An asparagine on one helix of the target, a DUF2226 domain-containing protein from the TACK group of archaea, hydrogen-bonds to the backbone of two glycines in the starting nanobody's CDR3. From there the site runs along the helical face to neighbouring strands and loops, where CDR2 and CDR1 sit. All structures here are computed, and each change in binding reflects how a prediction model rates that variant's interface, with nothing measured.

Target: MSMEEKLKNELKALKRKAGITDDLEVVWAPDADSKLSGEVKGKTIYIYESEEEKAVNTLIHEVIDFLVSRALEPYVSLVNAMIKLLNDIAYKRKEETIETIARLLTSQEGR

Starting nanobody: QVQLQESGGGLVAAGGSLRLSCAASGNKHGFYLTGWYRQAPGKERELVASITNHGFTDYADSVKGRFTISRDNAKNTVYLAMASLKPEDTAVYYCAANSNRTLGIGAYYPSLYQYWGQGTQVTVSS

Backbone model:
């Protein structure tokens, strides 16, 4: 059984255990010029380890990384929306302050 | 050296479609975050869409439902498919990427991104 077949079988087993319905795939790329043991690009897991035990352990790590990242995504989206909202509010207050100071410095007092 | 090259810009009639490409070279591994920004004349650069290394996407409200960001790993390329284009979509579109680990928090800010393309002009005529 080739290394790629072993990794695909392991991924299939992990998907069953974890209830993963995503279109998640694995590619064994031991010759890639990478400093990583593996990585996820979209729904494809790339494994750069050449040794079977390390490759399987890397696959497990990347599957867990995918699951955790998916669970966190709604919170990342929420935080980004909050950052934008707070920045918009702060900018609006800045502009109001500038206008107030400008009116004070150029004021024709209540007329 | 990491380089990003945009292509696919041009002149299109309102209601038309374009697909922008951002081809990357020189990166040793995938980017944790890739984004499309645009800058219209006299306006600040704004985030249009972003995609994480896991494929999670985010869109500006003004383009949601009309634009789609996607990735082709084999070509080391990120795309922005633009449909139902409006004159207000007229801008220079920039590709940006971040190789540092991130979940995408702060993706709205251009300073998060290490690498930038030169930009491609999109002009939507009435």
């Amino acid at each position: 059984m080739s290394m790629e077949e072993k990794l695909k079988n392991e991924l299939k087993a992990l998907k069953r255990k974890a209830g993963i319905t995503d279109d998640l795939e694995v590619v064994w790329a031991p010759d890639a010029d990478s400093k990583l043991s593996g990585e996820v690009k979209g729904k494809t897991i790339y494994i750069y380890e050449s040794e079977e035990e390390k490759a399987v352990n890397t696959l497990i790590h990347e599957v867990i990384d995918f699951l955790v990242s998916r669970a966190l995504e709604p919170y990342v989206s929420l935080v980004n929306a909050m950052i934008k909202l707070l920045n918009d509010i702060a900018y609006k207050r800045k502009e109001e302050t500038i206008e107030t100071i400008a009116r004070l410095l150029t004021s024709q007092e209540g007329r | 050296q990491v380089q990003l090259q945009e292509s696919g810009g041009g002149l299109v009639a309102a209601g038309g479609s374009l697909r922008l490409s951002c081809a990357a070279s020189g990166n040793k591994h995938g980017f944790y975050l890739t984004g499309w920004y645009r800058q219209a004349p006299g306006k600040e650069r704004e985030l249009v869409a972003s995609i994480t290394n896991h494929g999670f996407t985010d869109y500006a409200d003004s383009v949601k439902g009309r634009f789609t960001i996607s990735r082709d790993n084999a070509k080391n390329t990120v795309y922005l498919a633009m449909a139902s284009l409006k004159p207000e979509d007229t801008a220079v579109y920039y590709c940006a990427a971040n190789s540092n680990r991130t979940l995408g928090i702060g993706a709205y800010y251009p300073s998060l991104y290490q690498y930038w393309g030169q930009g491609t002009q999109v002009t939507v005529s009435s």

Numbering is sequential along each chain and follows no antibody scheme. Mutations are always in the nanobody, and each candidate is built on and compared with the incumbent, the best design so far.

## Candidate 1: positions 103 and 104

Leu103→Lys + Gly104→Leu is predicted to bind more weakly than the starting design. In CDR3, Leu103 only grazes target Leu72 and Val76, while the Gly104 backbone hydrogen-bonds to target Asn80. The mutant cannot be placed reliably on the target. A charge beside hydrophobic residues could be responsible, as could a side chain where the loop had none.

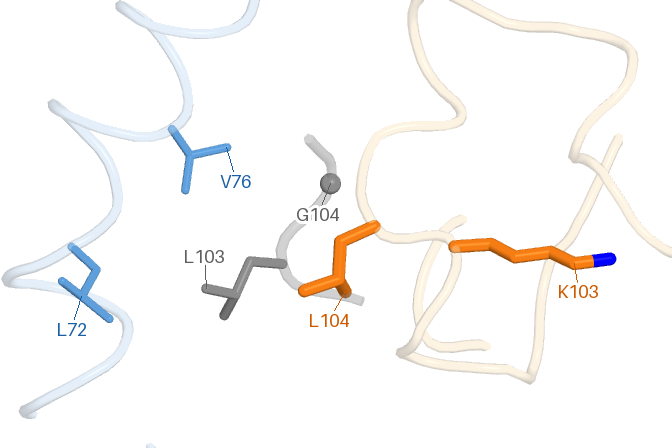
Leu103→Lys + Gly104→Leu is overlaid on the incumbent's pose, with old side chains gray, new ones orange and target Leu72 and Val76 blue. Here and below, any dashes link polar atoms that lie close in one sampled model; the text goes by what most predictions agree on, which may be fewer bonds.

## Candidate 2: positions 58 and 109

Asp58→Asn + Tyr109→Leu leaves predicted binding about the same, so the starting design stays. Leucine rests against target Ile83 as the tyrosine does, and Asn58 in CDR2 only brushes target Asn80. Nanobody Glu44 picks up a contact with target Tyr91, and the Ala107 backbone a hydrogen bond to target Asn80, without net benefit.

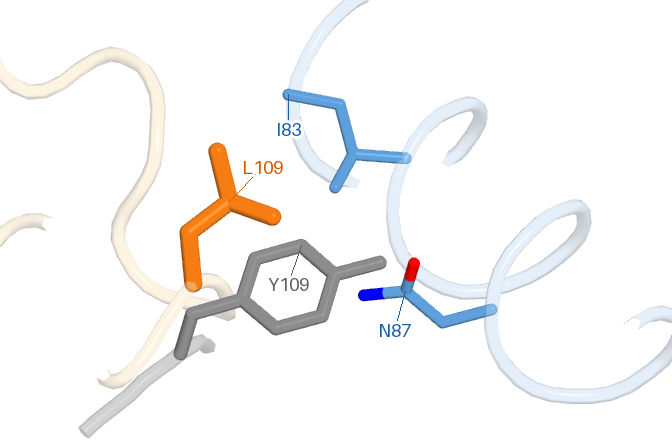
Tyr109→Leu is shown beside target Ile83 and Asn87.

## Candidate 3: positions 52 and 107

With Thr52→Ser + Ala107→Val, the nanobody is predicted to bind more tightly, and both mutations carry forward. Ala107 in CDR3 hardly reaches target Asn80, whereas valine packs against it and hydrogen-bonds to it through the backbone. The branched side chain may steady the loop. Position 52 in CDR2 makes no lasting contact either way, though an indirect contribution cannot be excluded.

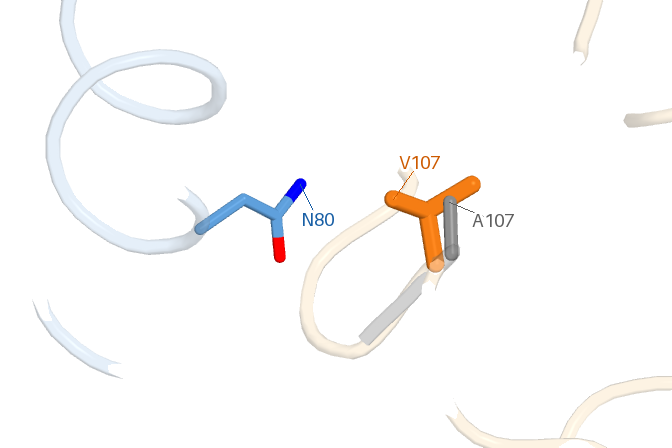
Ala107→Val is shown next to target Asn80.

## Candidate 4: position 104

Gly104→Met is predicted to bind more weakly and is dropped. The glycine supplies a backbone hydrogen bond to target Asn80, and with methionine no dependable binding mode emerges. As with the leucine in candidate 1, the likely trouble is limited room, or a backbone conformation that only glycine adopts easily.

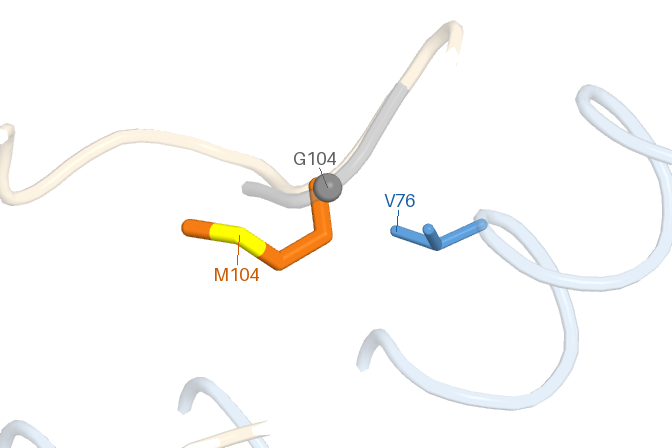
Gly104→Met appears with target Val76.

## Candidate 5: positions 55 and 106

For Gly55→Leu + Gly106→Glu, predicted binding is far weaker, and the incumbent stands. Gly55 in CDR2 lies just within reach of target Gly42, and Gly106 in CDR3 makes another backbone bond to target Asn80. The mutant's position on the target is uncertain. Glutamate could disturb the loop's close approach to the helix, but this pair alone cannot assign blame.

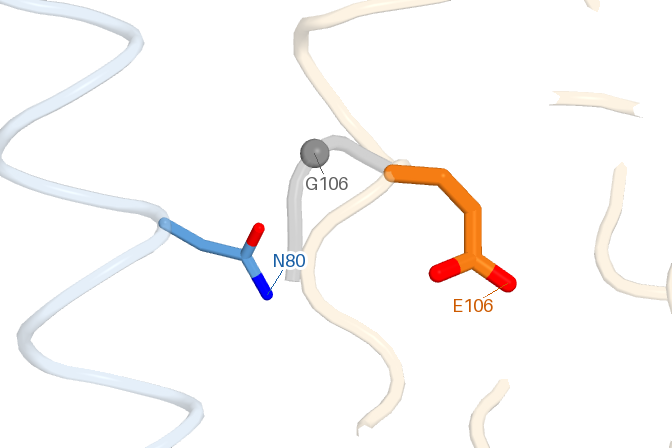
Gly106→Glu is drawn with target Asn80.

## Candidate 6: position 98

Asn98→Ser makes no appreciable difference to predicted binding and is not kept. Neither side chain holds a contact with the target from this part of CDR3. Elsewhere, nanobody His29 gains packing against target Tyr48 and nanobody His54 a hydrogen bond to target Ser69, while Val107 loses its backbone bond to target Asn80.

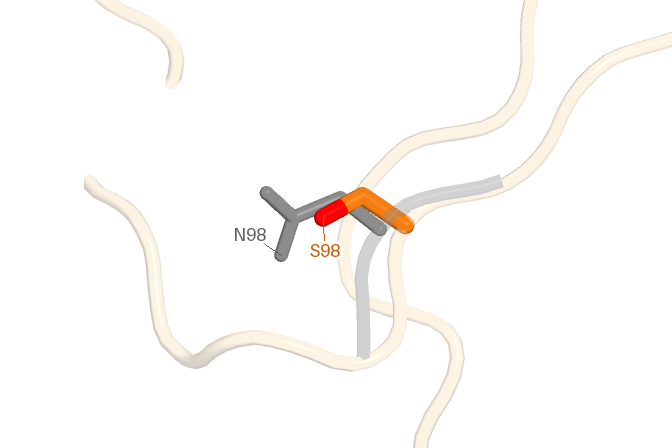
Asn98→Ser is shown with no target residue near enough to draw.

## Candidate 7: positions 53 and 54

Asn53→Asp + His54→Thr is predicted to bind far more weakly and is discarded. In the incumbent's CDR2, Asn53 pairs backbone to backbone with target Gly42, while His54 nestles against target Val40, Phe66 and Ser69 and hydrogen-bonds to target Asp65. The mutant finds no convincing fit. Threonine is probably too short to span strand and helix as histidine does, and aspartate adds negative charge near an acidic surface; either could matter.

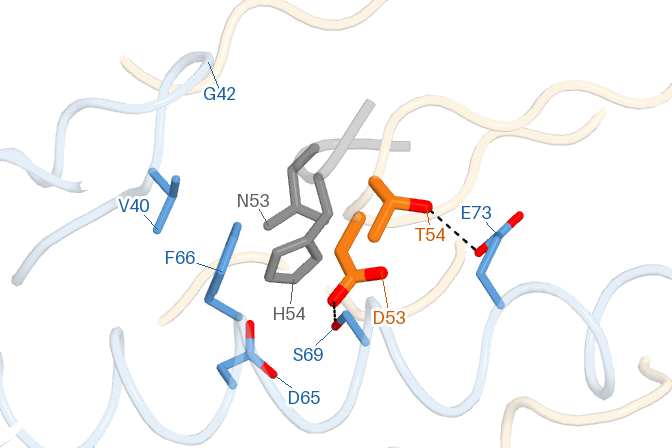
Asn53→Asp + His54→Thr is shown among target Val40, Gly42, Asp65, Phe66, Ser69 and Glu73.

## Candidate 8: position 106

Gly106→Met, on its own, is predicted to bind far more weakly, so the glycine stays. Where the incumbent has a backbone bond to target Asn80, the mutant has no trustworthy interface to inspect. Methionine is uncharged, which suggests that bulk or lost backbone freedom is enough to do the damage.

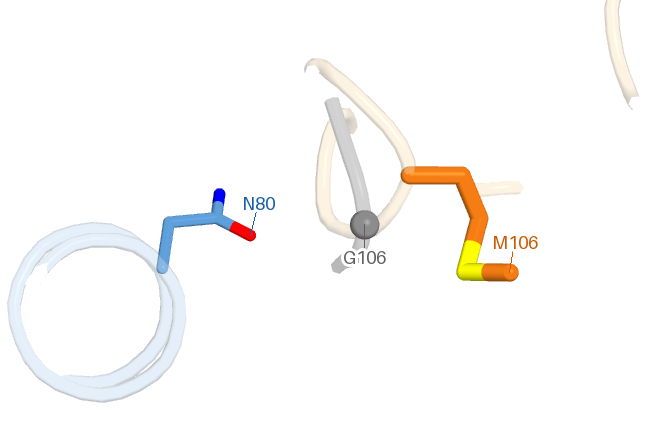
Gly106→Met is overlaid on the incumbent's pose beside target Asn80.

## Candidate 9: position 108

Tyr108→Pro sharply weakens predicted binding and is rejected. The tyrosine lies against target Asn80 and Lys84, and with proline the complex is no longer well defined. Proline removes the aromatic ring and also constrains the backbone, so it may both cost packing and distort CDR3.

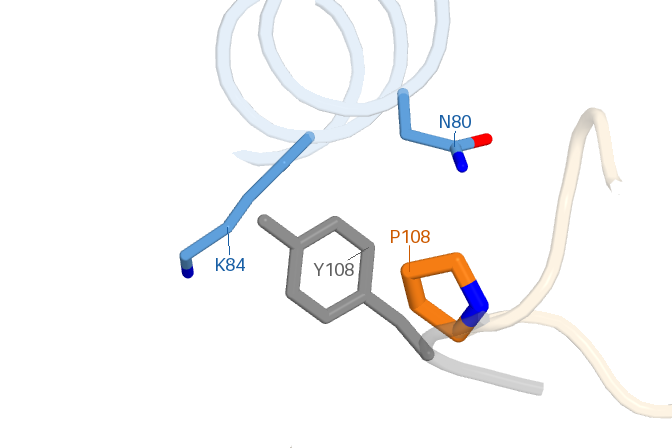
Tyr108→Pro appears beside target Asn80 and Lys84.

## Candidate 10: positions 55 and 110

Gly55→Leu + Pro110→Glu is predicted to bind more tightly and becomes the incumbent. Leu55 turns a glancing contact with target Gly42 into real packing. Position 110 has no stable contact before or after, but replacing proline could relax CDR3, so the credit cannot be divided.

Nanobody His29 gains packing against target Tyr48, His54 trades contact with target Phe66 for a hydrogen bond to target Ser69, and Val107 gives up its bond to target Asn80. Since Leu55 is tolerated here, Gly106→Glu is the likelier culprit in candidate 5.

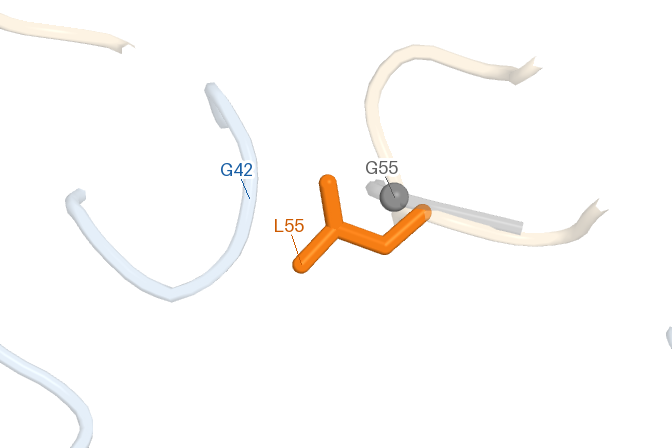
Gly55→Leu is shown against target Gly42.

## Candidate 11: position 109

With Tyr109→Leu alone, the nanobody is predicted to bind more weakly, and tyrosine is retained. Both side chains pack against target Ile83, but in this incumbent the tyrosine also hydrogen-bonds to target Asn87, which a leucine side chain cannot do. Recovering the bond from Val107 to target Asn80 does not compensate. The starting design lacks the bond to target Asn87, which may be why the same mutation shows no cost within candidate 2.

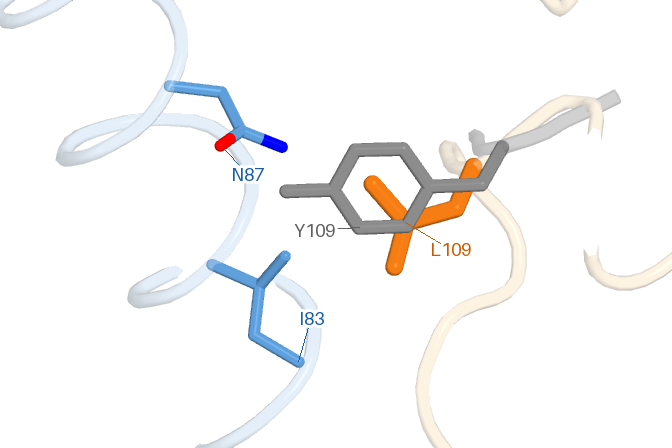
Tyr109→Leu is drawn with target Ile83 and Asn87.

## Candidate 12: positions 53 and 109

Asn53→Arg + Tyr109→Leu is predicted to bind far more weakly, and neither mutation is kept. Asn53 now hydrogen-bonds to the backbones of target Val40 and Gly42, Tyr109 holds target Ile83 and Asn87, and the double mutant has no clear placement. The loss exceeds that from Tyr109→Leu alone, implicating arginine, which is plausibly too long for this close approach to the target backbone.

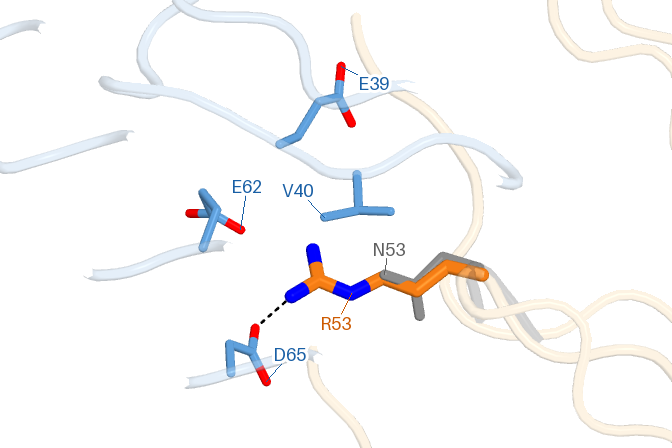
Asn53→Arg is shown with target Glu39, Val40, Glu62 and Asp65.

## Candidate 13: position 108

Tyr108→His is predicted to bind about as tightly as the incumbent, which stays. Histidine keeps the packing against target Lys84 but not target Asn80, so a smaller ring seems adequate. CDR1 also rearranges: Lys28 forms a salt bridge with target Asp33, and His29 leaves target Ser34, Lys41 and Tyr48 for target Leu36.

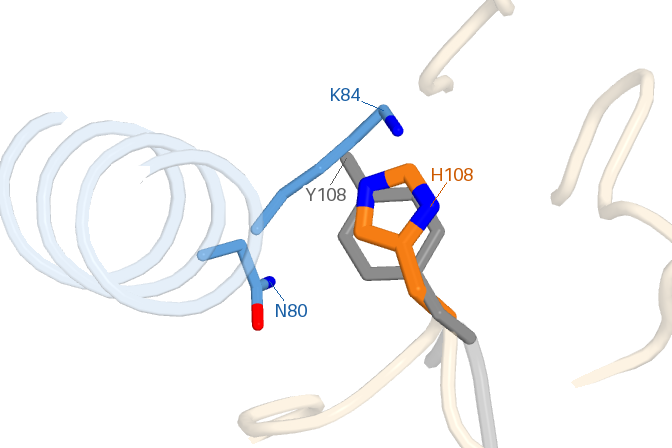
Tyr108→His appears with target Asn80 and Lys84.

## Candidate 14: position 32

Tyr32→Phe tightens predicted binding and carries forward. The CDR1 tyrosine only skims target Leu36, whereas phenylalanine packs against it. Removing the hydroxyl probably lets the ring settle against the leucine without burying a polar group. In CDR3, Arg101 also gains a hydrogen bond to the backbone of target Gly38 and a salt bridge with target Glu62.

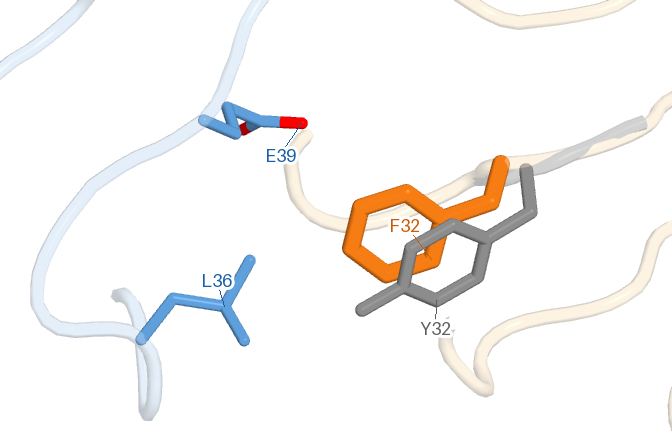
Tyr32→Phe is shown near target Leu36 and Glu39.

## Candidate 15: position 106

Gly106→Phe is predicted to bind far more weakly and is set aside. Replacing the glycine that bonds to target Asn80 again leaves the binding mode unresolved. Charged, flexible and aromatic replacements have all accompanied large losses, suggesting that the loop has no room for a sizeable side chain here.

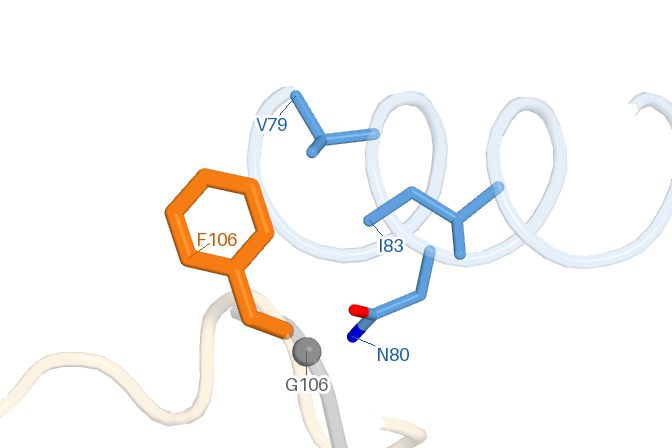
Gly106→Phe is drawn with target Val79, Asn80 and Ile83.

## Candidate 16: positions 55 and 108

Leu55→Gly + Tyr108→Ala gives much weaker predicted binding, leaving the incumbent in place. The pair strips away the side chain that meets target Gly42 and the ring that covers target Asn80 and Lys84, and no reliable complex results. Losing packing at both ends of the site is a reasonable explanation, though each mutation's share is unknown.

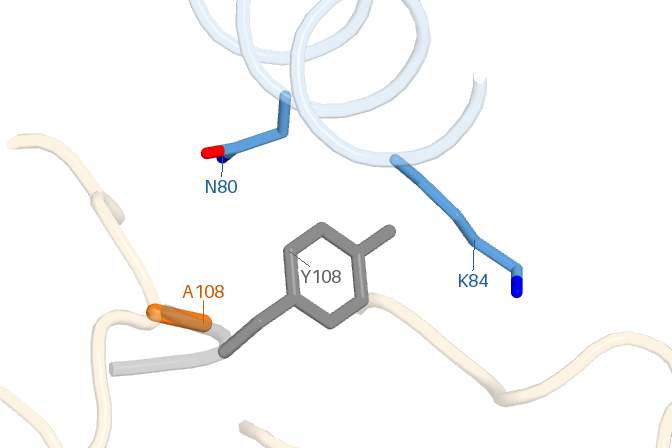
Tyr108→Ala is overlaid on the incumbent's pose beside target Asn80 and Lys84.

## Candidate 17: position 55

Leu55→Asp is predicted to bind more tightly and takes over as the incumbent. Aspartate packs against target Gly42 as leucine does, so this contact apparently needs no hydrophobic side chain. Framework Arg71 gains packing against target Lys41, while nanobody Lys28 loses a backbone bond to that lysine and Arg101 loses its links to target Gly38 and Glu62. A negative charge near target Lys41 might help, but the contacts do not clearly explain the gain.

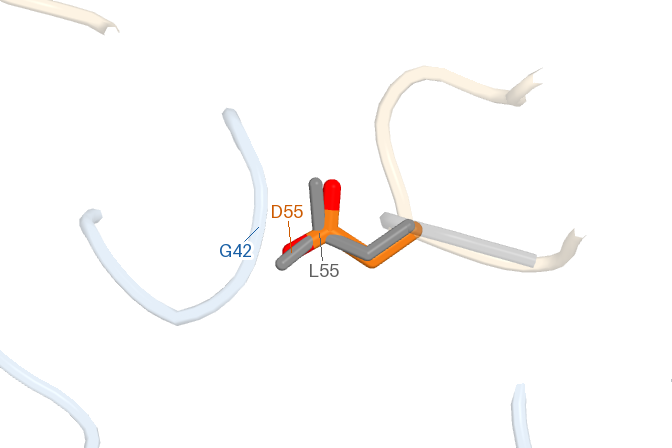
Leu55→Asp is shown beside target Gly42.

## The resulting design

Candidate 17 is the best overall, differing from the start by Tyr32→Phe + Thr52→Ser + Gly55→Asp + Ala107→Val + Pro110→Glu. It is predicted to bind far more tightly than the starting nanobody, with a confidently modelled interface.

Final nanobody: QVQLQESGGGLVAAGGSLRLSCAASGNKHGFFLTGWYRQAPGKERELVASISNHDFTDYADSVKGRFTISRDNAKNTVYLAMASLKPEDTAVYYCAANSNRTLGIGVYYESLYQYWGQGTQVTVSS

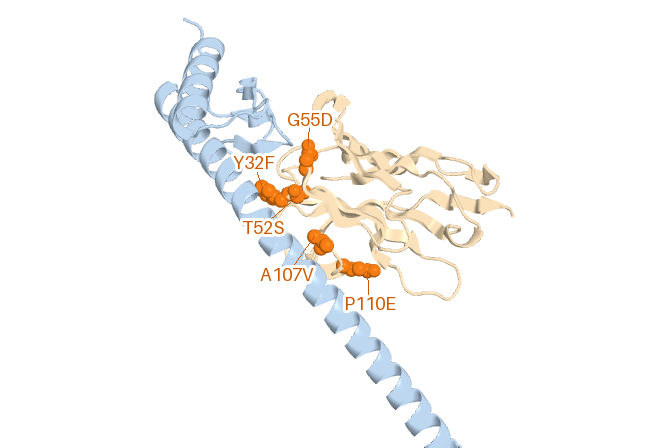
The whole final complex is shown with the target pale blue, the nanobody pale orange and the side chains that differ from the start as orange spheres.

## What this target wants

Along the helix, the predictions favor a CDR3 that presents its backbone to target Asn80 through Gly104 and Gly106, with Ile105 between them against target Val79. They favor a ring at position 108, tyrosine or histidine, against target Lys84, which also forms a salt bridge with framework Asp61 in the final model. Tyrosine suits position 109, where it can both pack against target Ile83 and hydrogen-bond to target Asn87.

In CDR2, they favor keeping Asn53 against the backbone of target Val40 and Gly42, and His54 bonded to target Asp65 and Ser69, although neither is mutated alone. Aspartate is preferred to leucine at position 55, and phenylalanine to tyrosine at CDR1 position 32. Ser52, Val107 and Glu110 arrive in paired mutations, so their individual value is uncertain.

The changes to avoid are bulky side chains at 104 and especially 106, proline at 108, arginine at 53, and leucine at 109 once the tyrosine reaches target Asn87. The predictions also weigh heavily against Asn53→Asp + His54→Thr and against stripping the side chains from 55 and 108 together.